The starting design is an antibody Fv directed against a bacterial hydroxymethylpyrimidine kinase.

Target sequence: MRYNALSIAGTDPSGGAGIQADLKTFSALGVYGTTVMTALVAQNTCGVHSVYDLSPDFVAAQLDAVLSDVRIDSAKIGMLSNASIIDVVCDKLQQYPIPFVVLDTVMLAKSGDPLLQPDAIDKMFTQLLPPR

Starting design: VH: QVQLTESGPGLVAPSQSLSITCTVSGFSLSKHSMHWVRQPPGKGLEWLVVIYSMGSARYNSALKSRLSISKDNSKSQVFLKMNSLQTDDTAMYYCARSDSFDYWGQGTTLTVSS VL: DIELTQSPATLSVTPGDSVSLSCRASQSISNNLHWYQQKSHESPRLLIKYMFERESGIPSRFSGSGSGTDFTLSINSVETEDFGMYFCQQIYDYPYTFGGGTKLEIK

All structures and binding outcomes described here come from calculation, not from experiment. Residues are numbered sequentially along each chain, not by an antibody scheme, and those without a VH or VL label belong to the target.

CDR-H2 lies along a target helix, with VH Tyr52, Met54 and Arg58 covering Asp87, Asp91, Gln94 and Gln95. CDR-H3 meets Pro56 and Asp57 on another helix. CDR-L1 hydrogen-bonds to the strand from Val51 to Asp53, CDR-L2 rests against Tyr52, Ser55 and Pro56, and CDR-L3 reaches Asn82, Ala83 and Asp87. Each variant is built on and compared with the baseline, the best design up to that point.

## Variant 1

VL Y92V leaves computed binding about the same. The tyrosine lies against Asn82, whereas the valine forms a main-chain hydrogen bond with Ala83, and the VL Ile91 backbone gains one to Ser84. These bonds may offset the lost ring contact. The starting design remains the baseline.

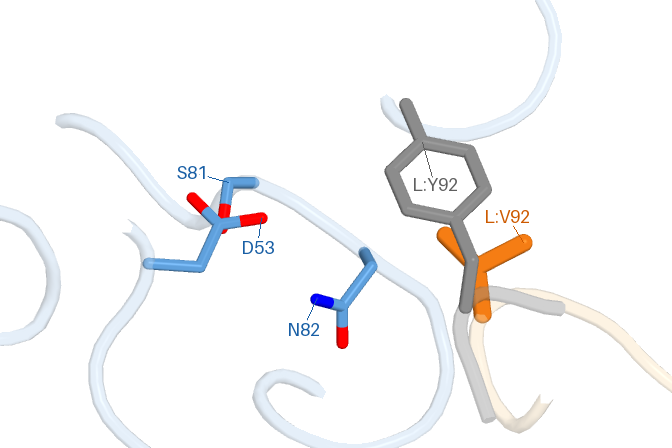
VL Y92V near Asp53, Ser81 and Asn82, with the old side chain in gray, the new one in orange and target residues in blue. These views use one predicted model apiece and draw its polar contacts as dashes; a bond that most other predictions lack is treated as absent in the text.

## Variant 2

The predicted effect of VL F52G/Y92N/Y96L is neutral, and the baseline stays. VL Gly52 loses the phenylalanine's contact with target Tyr52, VL Asn92 only grazes Asn82 and its neighbors, and VL Leu96 gives up a marginal contact with Ser84. The VL Ile91 backbone again bonds to Ser84. None of the removed rings appears essential here.

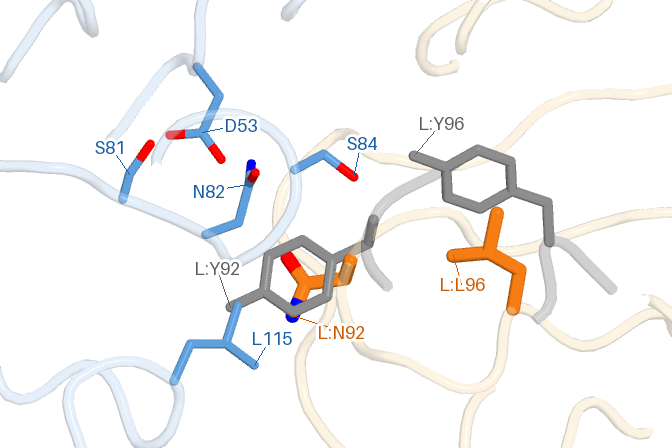
VL Y92N/Y96L with Asp53, Ser81, Asn82, Ser84 and Leu115.

## Variant 3

VH M54Q/D99W with VL Y92D makes little difference to computed binding and is not kept. VH Gln54 retains the backbone bond to Asp91 and trades contact with Gln94 for a hydrogen bond to Gln95. VH Trp99 extends beyond Pro56 to Ser84 and Val88. VL Asp92 bonds to Ala83 through its backbone but brings a negative charge close to Asp53. Gains and repulsion may cancel, although the mutations cannot be judged separately.

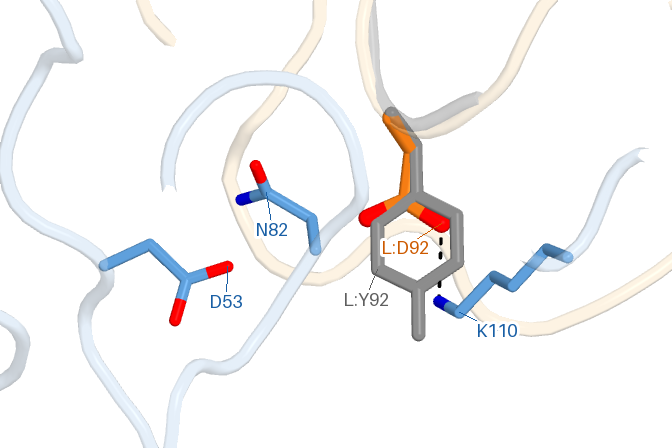
VL Y92D with Asp53, Asn82 and Lys110, the old binder superimposed on the new pose.

## Variant 4

The calculation is indifferent to VL S30T/D93L, so neither mutation is retained. VL Ser30 hydrogen-bonds to the Val51 backbone; threonine instead leans on Val51 and bonds to Asp53, an apparently even exchange. VL residue 93 merely brushes Ala83 as either aspartate or leucine.

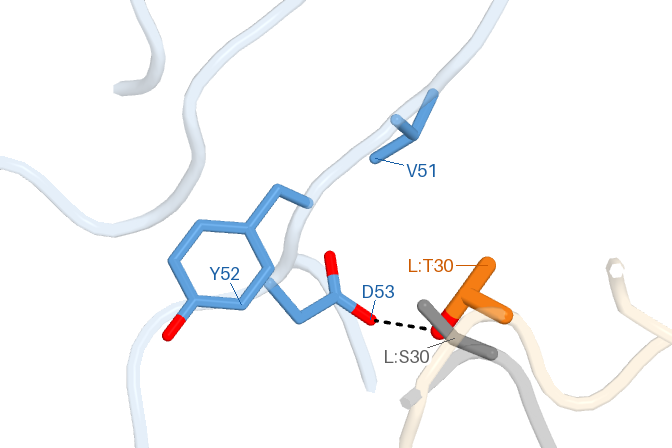
VL S30T beside Val51, Tyr52 and Asp53.

## Variant 5

With VH S56N and VL Y50S, computed binding goes up. VH Ser56 hardly reaches Asp91, while the longer asparagine hydrogen-bonds to Gln94. VL Ser50 surrenders the tyrosine's contact with Ser55 and Pro56, and VL Tyr92 gains a bond to the Ser81 backbone. The new polar contacts plausibly outweigh the lost packing, but neither mutation is tested alone. Both enter the baseline.

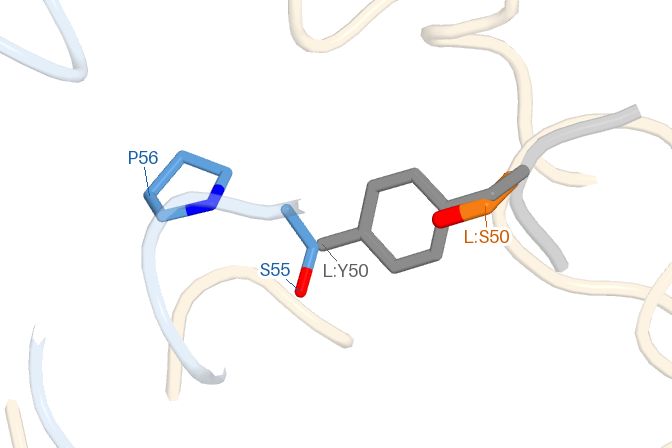
VL Y50S next to Ser55 and Pro56.

## Variant 6

VH K31G/R58Y/S100R is strongly disfavored by the calculation and is discarded. In the baseline, VH Lys31 skims Gln95 and Tyr96, VH Arg58 forms a salt bridge with Asp87, and VH Ser100 bonds to Asp57 through both backbone and side chain. The variant cannot be placed reliably on the target, so its contacts offer no explanation. Crowding by arginine at the small VH Ser100 site is one possibility.

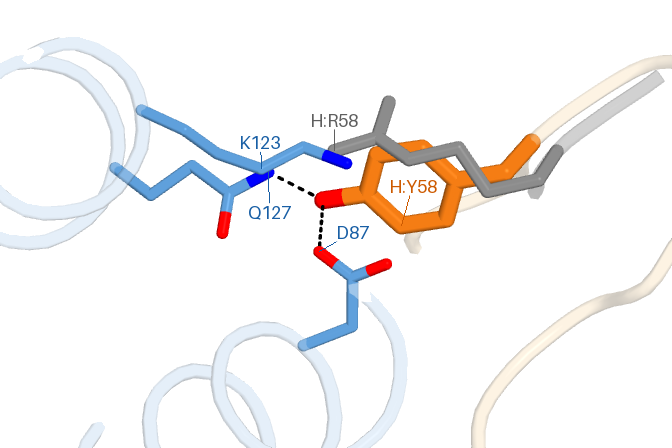
VH R58Y with Asp87, Lys123 and Gln127.

## Variant 7

Computed binding holds roughly level with VL S30G/F52L/Y94D, and the baseline is unchanged. VL Gly30 loses the bond to Val51, VL Leu52 no longer rests on target Tyr52, and VL Asp94 lacks the tyrosine's bond to Asp87. VL bonds to Tyr52 and Ser84 also disappear, while VH Tyr52 gains one to Asp87. The contacts do not explain why these losses cost so little.

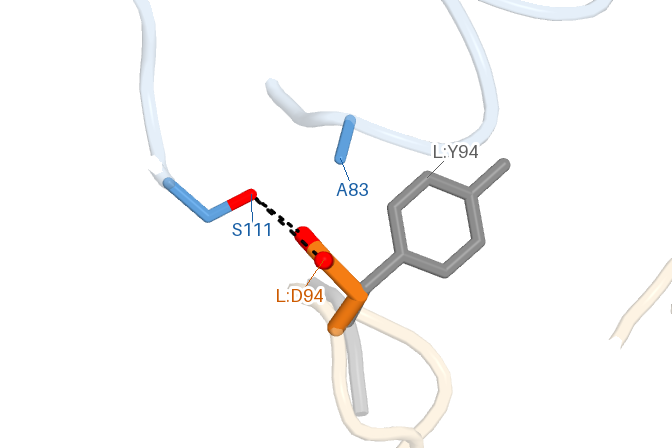
VL Y94D with Ala83 and Ser111, the old binder overlaid on the new pose.

## Variant 8

VH D99F has a positive predicted effect and joins the baseline. The aspartate touches Pro56 but sits close to the like-charged Asp57. Phenylalanine keeps the backbone bond to Asp57 and lies against both residues. VH Asn56 gains a bond to Asp91, while the side chains of VH Ser100 and VL Tyr92 lose theirs to Asp57 and Ser81.

This single mutation probably helps by replacing a repelled charge with a ring suited to the proline surface. Tryptophan brings no net gain in variant 3, but there it is accompanied by other changes, including a new acid near Asp53.

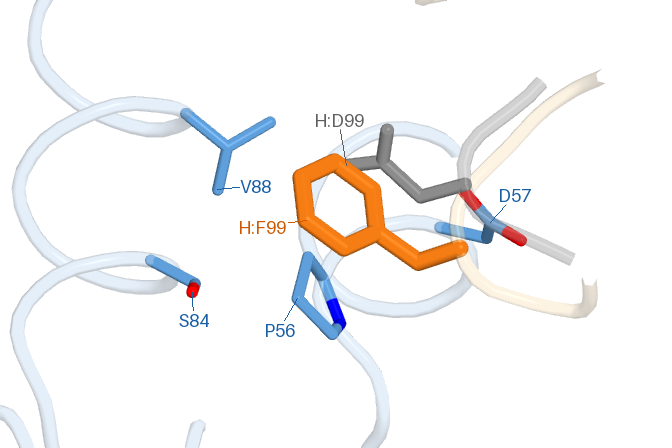
VH D99F among Pro56, Asp57, Ser84 and Val88.

## Variant 9

The calculation favors VH Y52L/S53Y with VL Y94R, which becomes the baseline. VH Leu52 keeps contact with Asp87 and Asp91 but withdraws from Val88. VH Tyr53 preserves the serine's backbone bond to Asp91 and spreads its ring across Ala60, Val88, Asp91 and Lys92. VL Arg94 replaces a hydrogen bond to Asp87 with a salt bridge.

Nearby, VH Phe99 shifts from Asp57 toward Val88, and VL Ile91 engages Pro56 and Ser84. Fuller coverage of the two helices is a likely contributor, though no mutation can take sole credit.

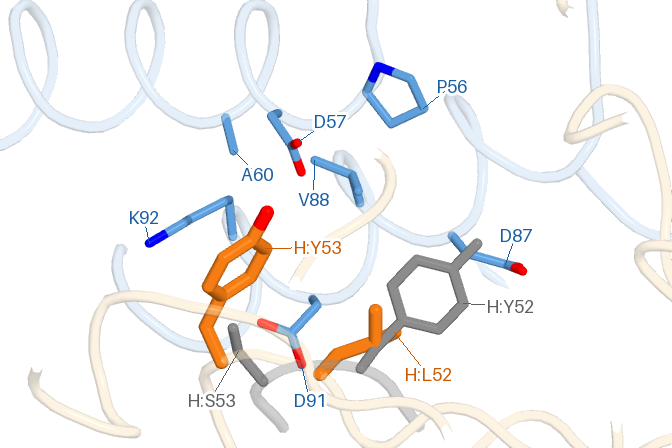
VH Y52L/S53Y with Pro56, Asp57, Ala60, Asp87, Val88, Asp91 and Lys92.

## Variant 10

Computed binding goes down with VH L52Y and VL D93T/R94S, which are not adopted. The restored VH Tyr52 bonds to Asp87 and regains Val88, but VH Phe99 loses Val88, and VL Ile91 loses Pro56 and Ser84. VL Thr93 loosens the contact with Ala83, and VL Ser94 is too short to replace the salt bridge. Both the missing charge pair and competition around Val88 could contribute.

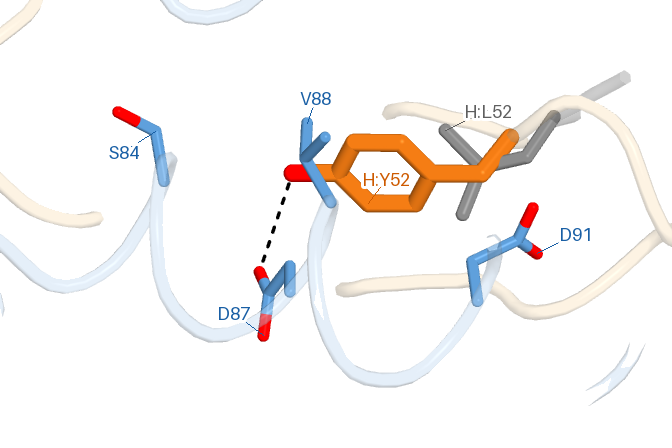
VH L52Y beside Ser84, Asp87, Val88 and Asp91.

## Variant 11

VH F99W with VL S30T/R94Y has no clear predicted effect, leaving the baseline in place. VH Trp99 still covers Pro56 and Val88, exchanging Ser84 for Asp57, and VL Thr30 behaves as in variant 4. VL Tyr94 replaces the salt bridge with a hydrogen bond to Asp87 and contact with Ala83 and Ser84. VL Ile91 again loses its contacts, so that loss alone is unlikely to explain variant 10.

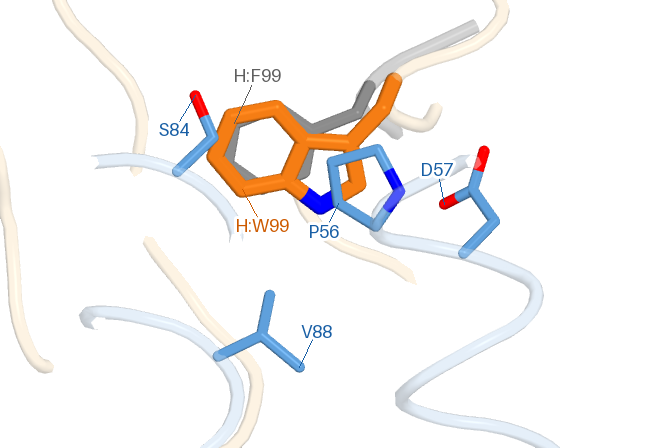
VH F99W with Pro56, Asp57, Ser84 and Val88.

## Variant 12

For VH S33M/F99L, the predicted effect is strongly negative, and the pair is dropped. VH Leu99 keeps Pro56 and the backbone bond to Asp57 but falls short of Ser84 and Val88. VH residue 33, which as serine only grazes Asp57, now reaches Val88, and VH Tyr53 loses that contact. The methionine may intrude on an already filled space while leucine fills its own site poorly; their shares are unresolved.

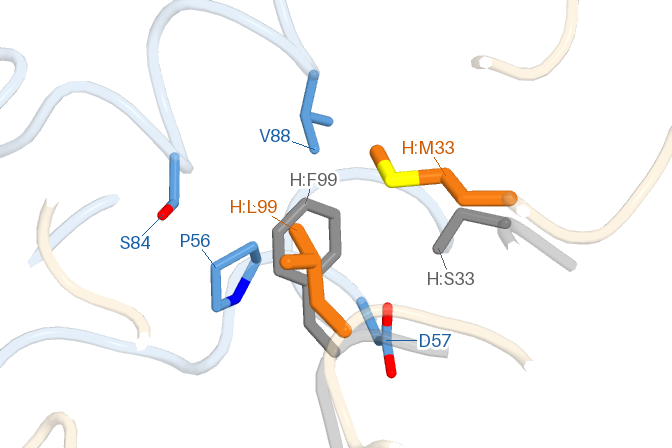
VH S33M/F99L around Pro56, Asp57, Ser84 and Val88.

## Variant 13

VH R58H leaves computed binding essentially unchanged and is not carried forward. Histidine stays against Asp87 without forming the arginine's salt bridge. That bridge therefore seems dispensable in this baseline, perhaps because VL Arg94 also pairs with Asp87.

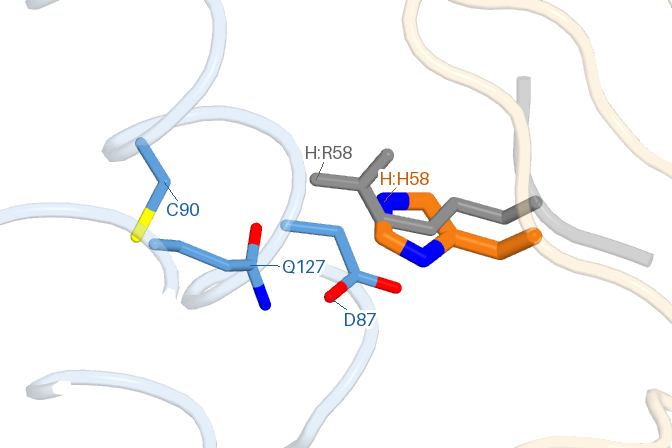
VH R58H near Asp87, Cys90 and Gln127.

## Variant 14

VH L52M/M54E with VL Y96N is disfavored by the calculation, and the baseline stands. VH Met52 adds contact with Val88. VH Glu54 keeps the backbone bond to Asp91 but no longer lies against that residue, and VL Asn96 largely loses the tyrosine's contact with Ser84. An added acid near Asp91 is a plausible liability, as is the thinner packing.

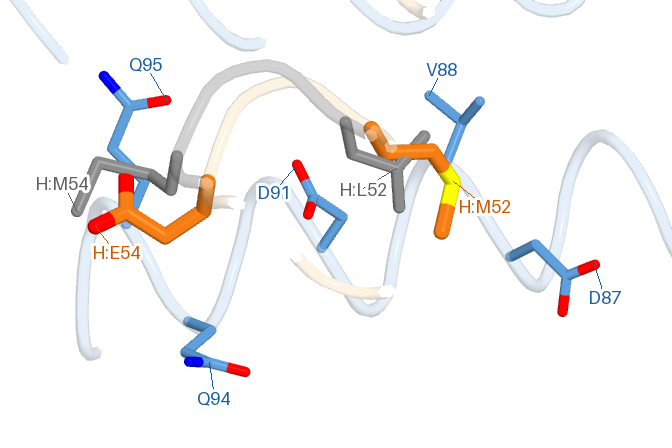
VH L52M/M54E along Asp87, Val88, Asp91, Gln94 and Gln95.

## Variant 15

VH L52M/S100Y with VL D93N lowers computed binding and is also set aside. VH Met52 again reaches Val88, VH Tyr100 adds contact with Ser55 and Asp57 plus a hydrogen bond to Ser55, and VL Asn93 eases away from Ala83. These mostly added contacts do not account for the decline. VH L52M is shared with variant 14, which makes it a suspect without establishing it as the cause.

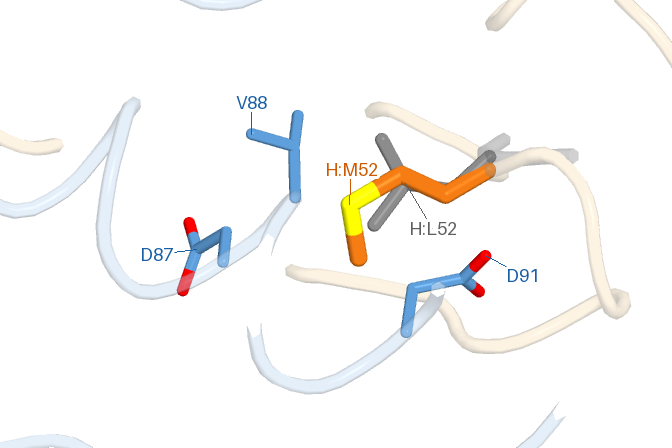
VH L52M against Asp87, Val88 and Asp91.

## Final design and target preferences

The best design is variant 9, carrying VH Y52L/S53Y/S56N/D99F and VL Y50S/Y94R. Its computed binding is far above that of the starting design, and its interface is modelled with confidence.

Final design: VH: QVQLTESGPGLVAPSQSLSITCTVSGFSLSKHSMHWVRQPPGKGLEWLVVILYMGNARYNSALKSRLSISKDNSKSQVFLKMNSLQTDDTAMYYCARSFSFDYWGQGTTLTVSS VL: DIELTQSPATLSVTPGDSVSLSCRASQSISNNLHWYQQKSHESPRLLIKSMFERESGIPSRFSGSGSGTDFTLSINSVETEDFGMYFCQQIYDRPYTFGGGTKLEIK

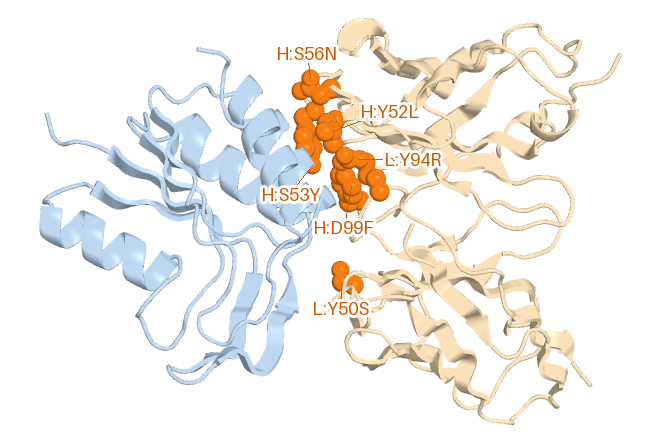
The whole final complex, with the target in pale blue, the binder in pale orange and side chains that differ from the start as orange spheres.

The predictions favor aromatic coverage of the nonpolar patch formed by Pro56, Ala60 and Val88 amid the target's acids. The clearest evidence is for phenylalanine at VH 99, where tryptophan also appears acceptable. Tyrosine at VH 53 beside leucine at VH 52 is supported as part of a group.

Around this patch, the favored designs offer polar partners: VH Asn56 for Asp91 and Gln94, CDR-H2 backbone for Asp91, and CDR-H3 backbone for Asp57. Asp87 pairs with arginine at VL 94, though tyrosine seems to serve as well, and VH 58 accepts histidine. VL 30, 52 and 92 tolerate varied side chains.

The calculation argues against an acid at VH 99, next to Asp57. With less certainty, because these mutations occur only in combinations, it also discourages glutamate at VH 54, leucine at VH 99, residues larger than leucine at VH 52 once VH Tyr53 is present, and bulky replacements for the serines at VH 33 and 100.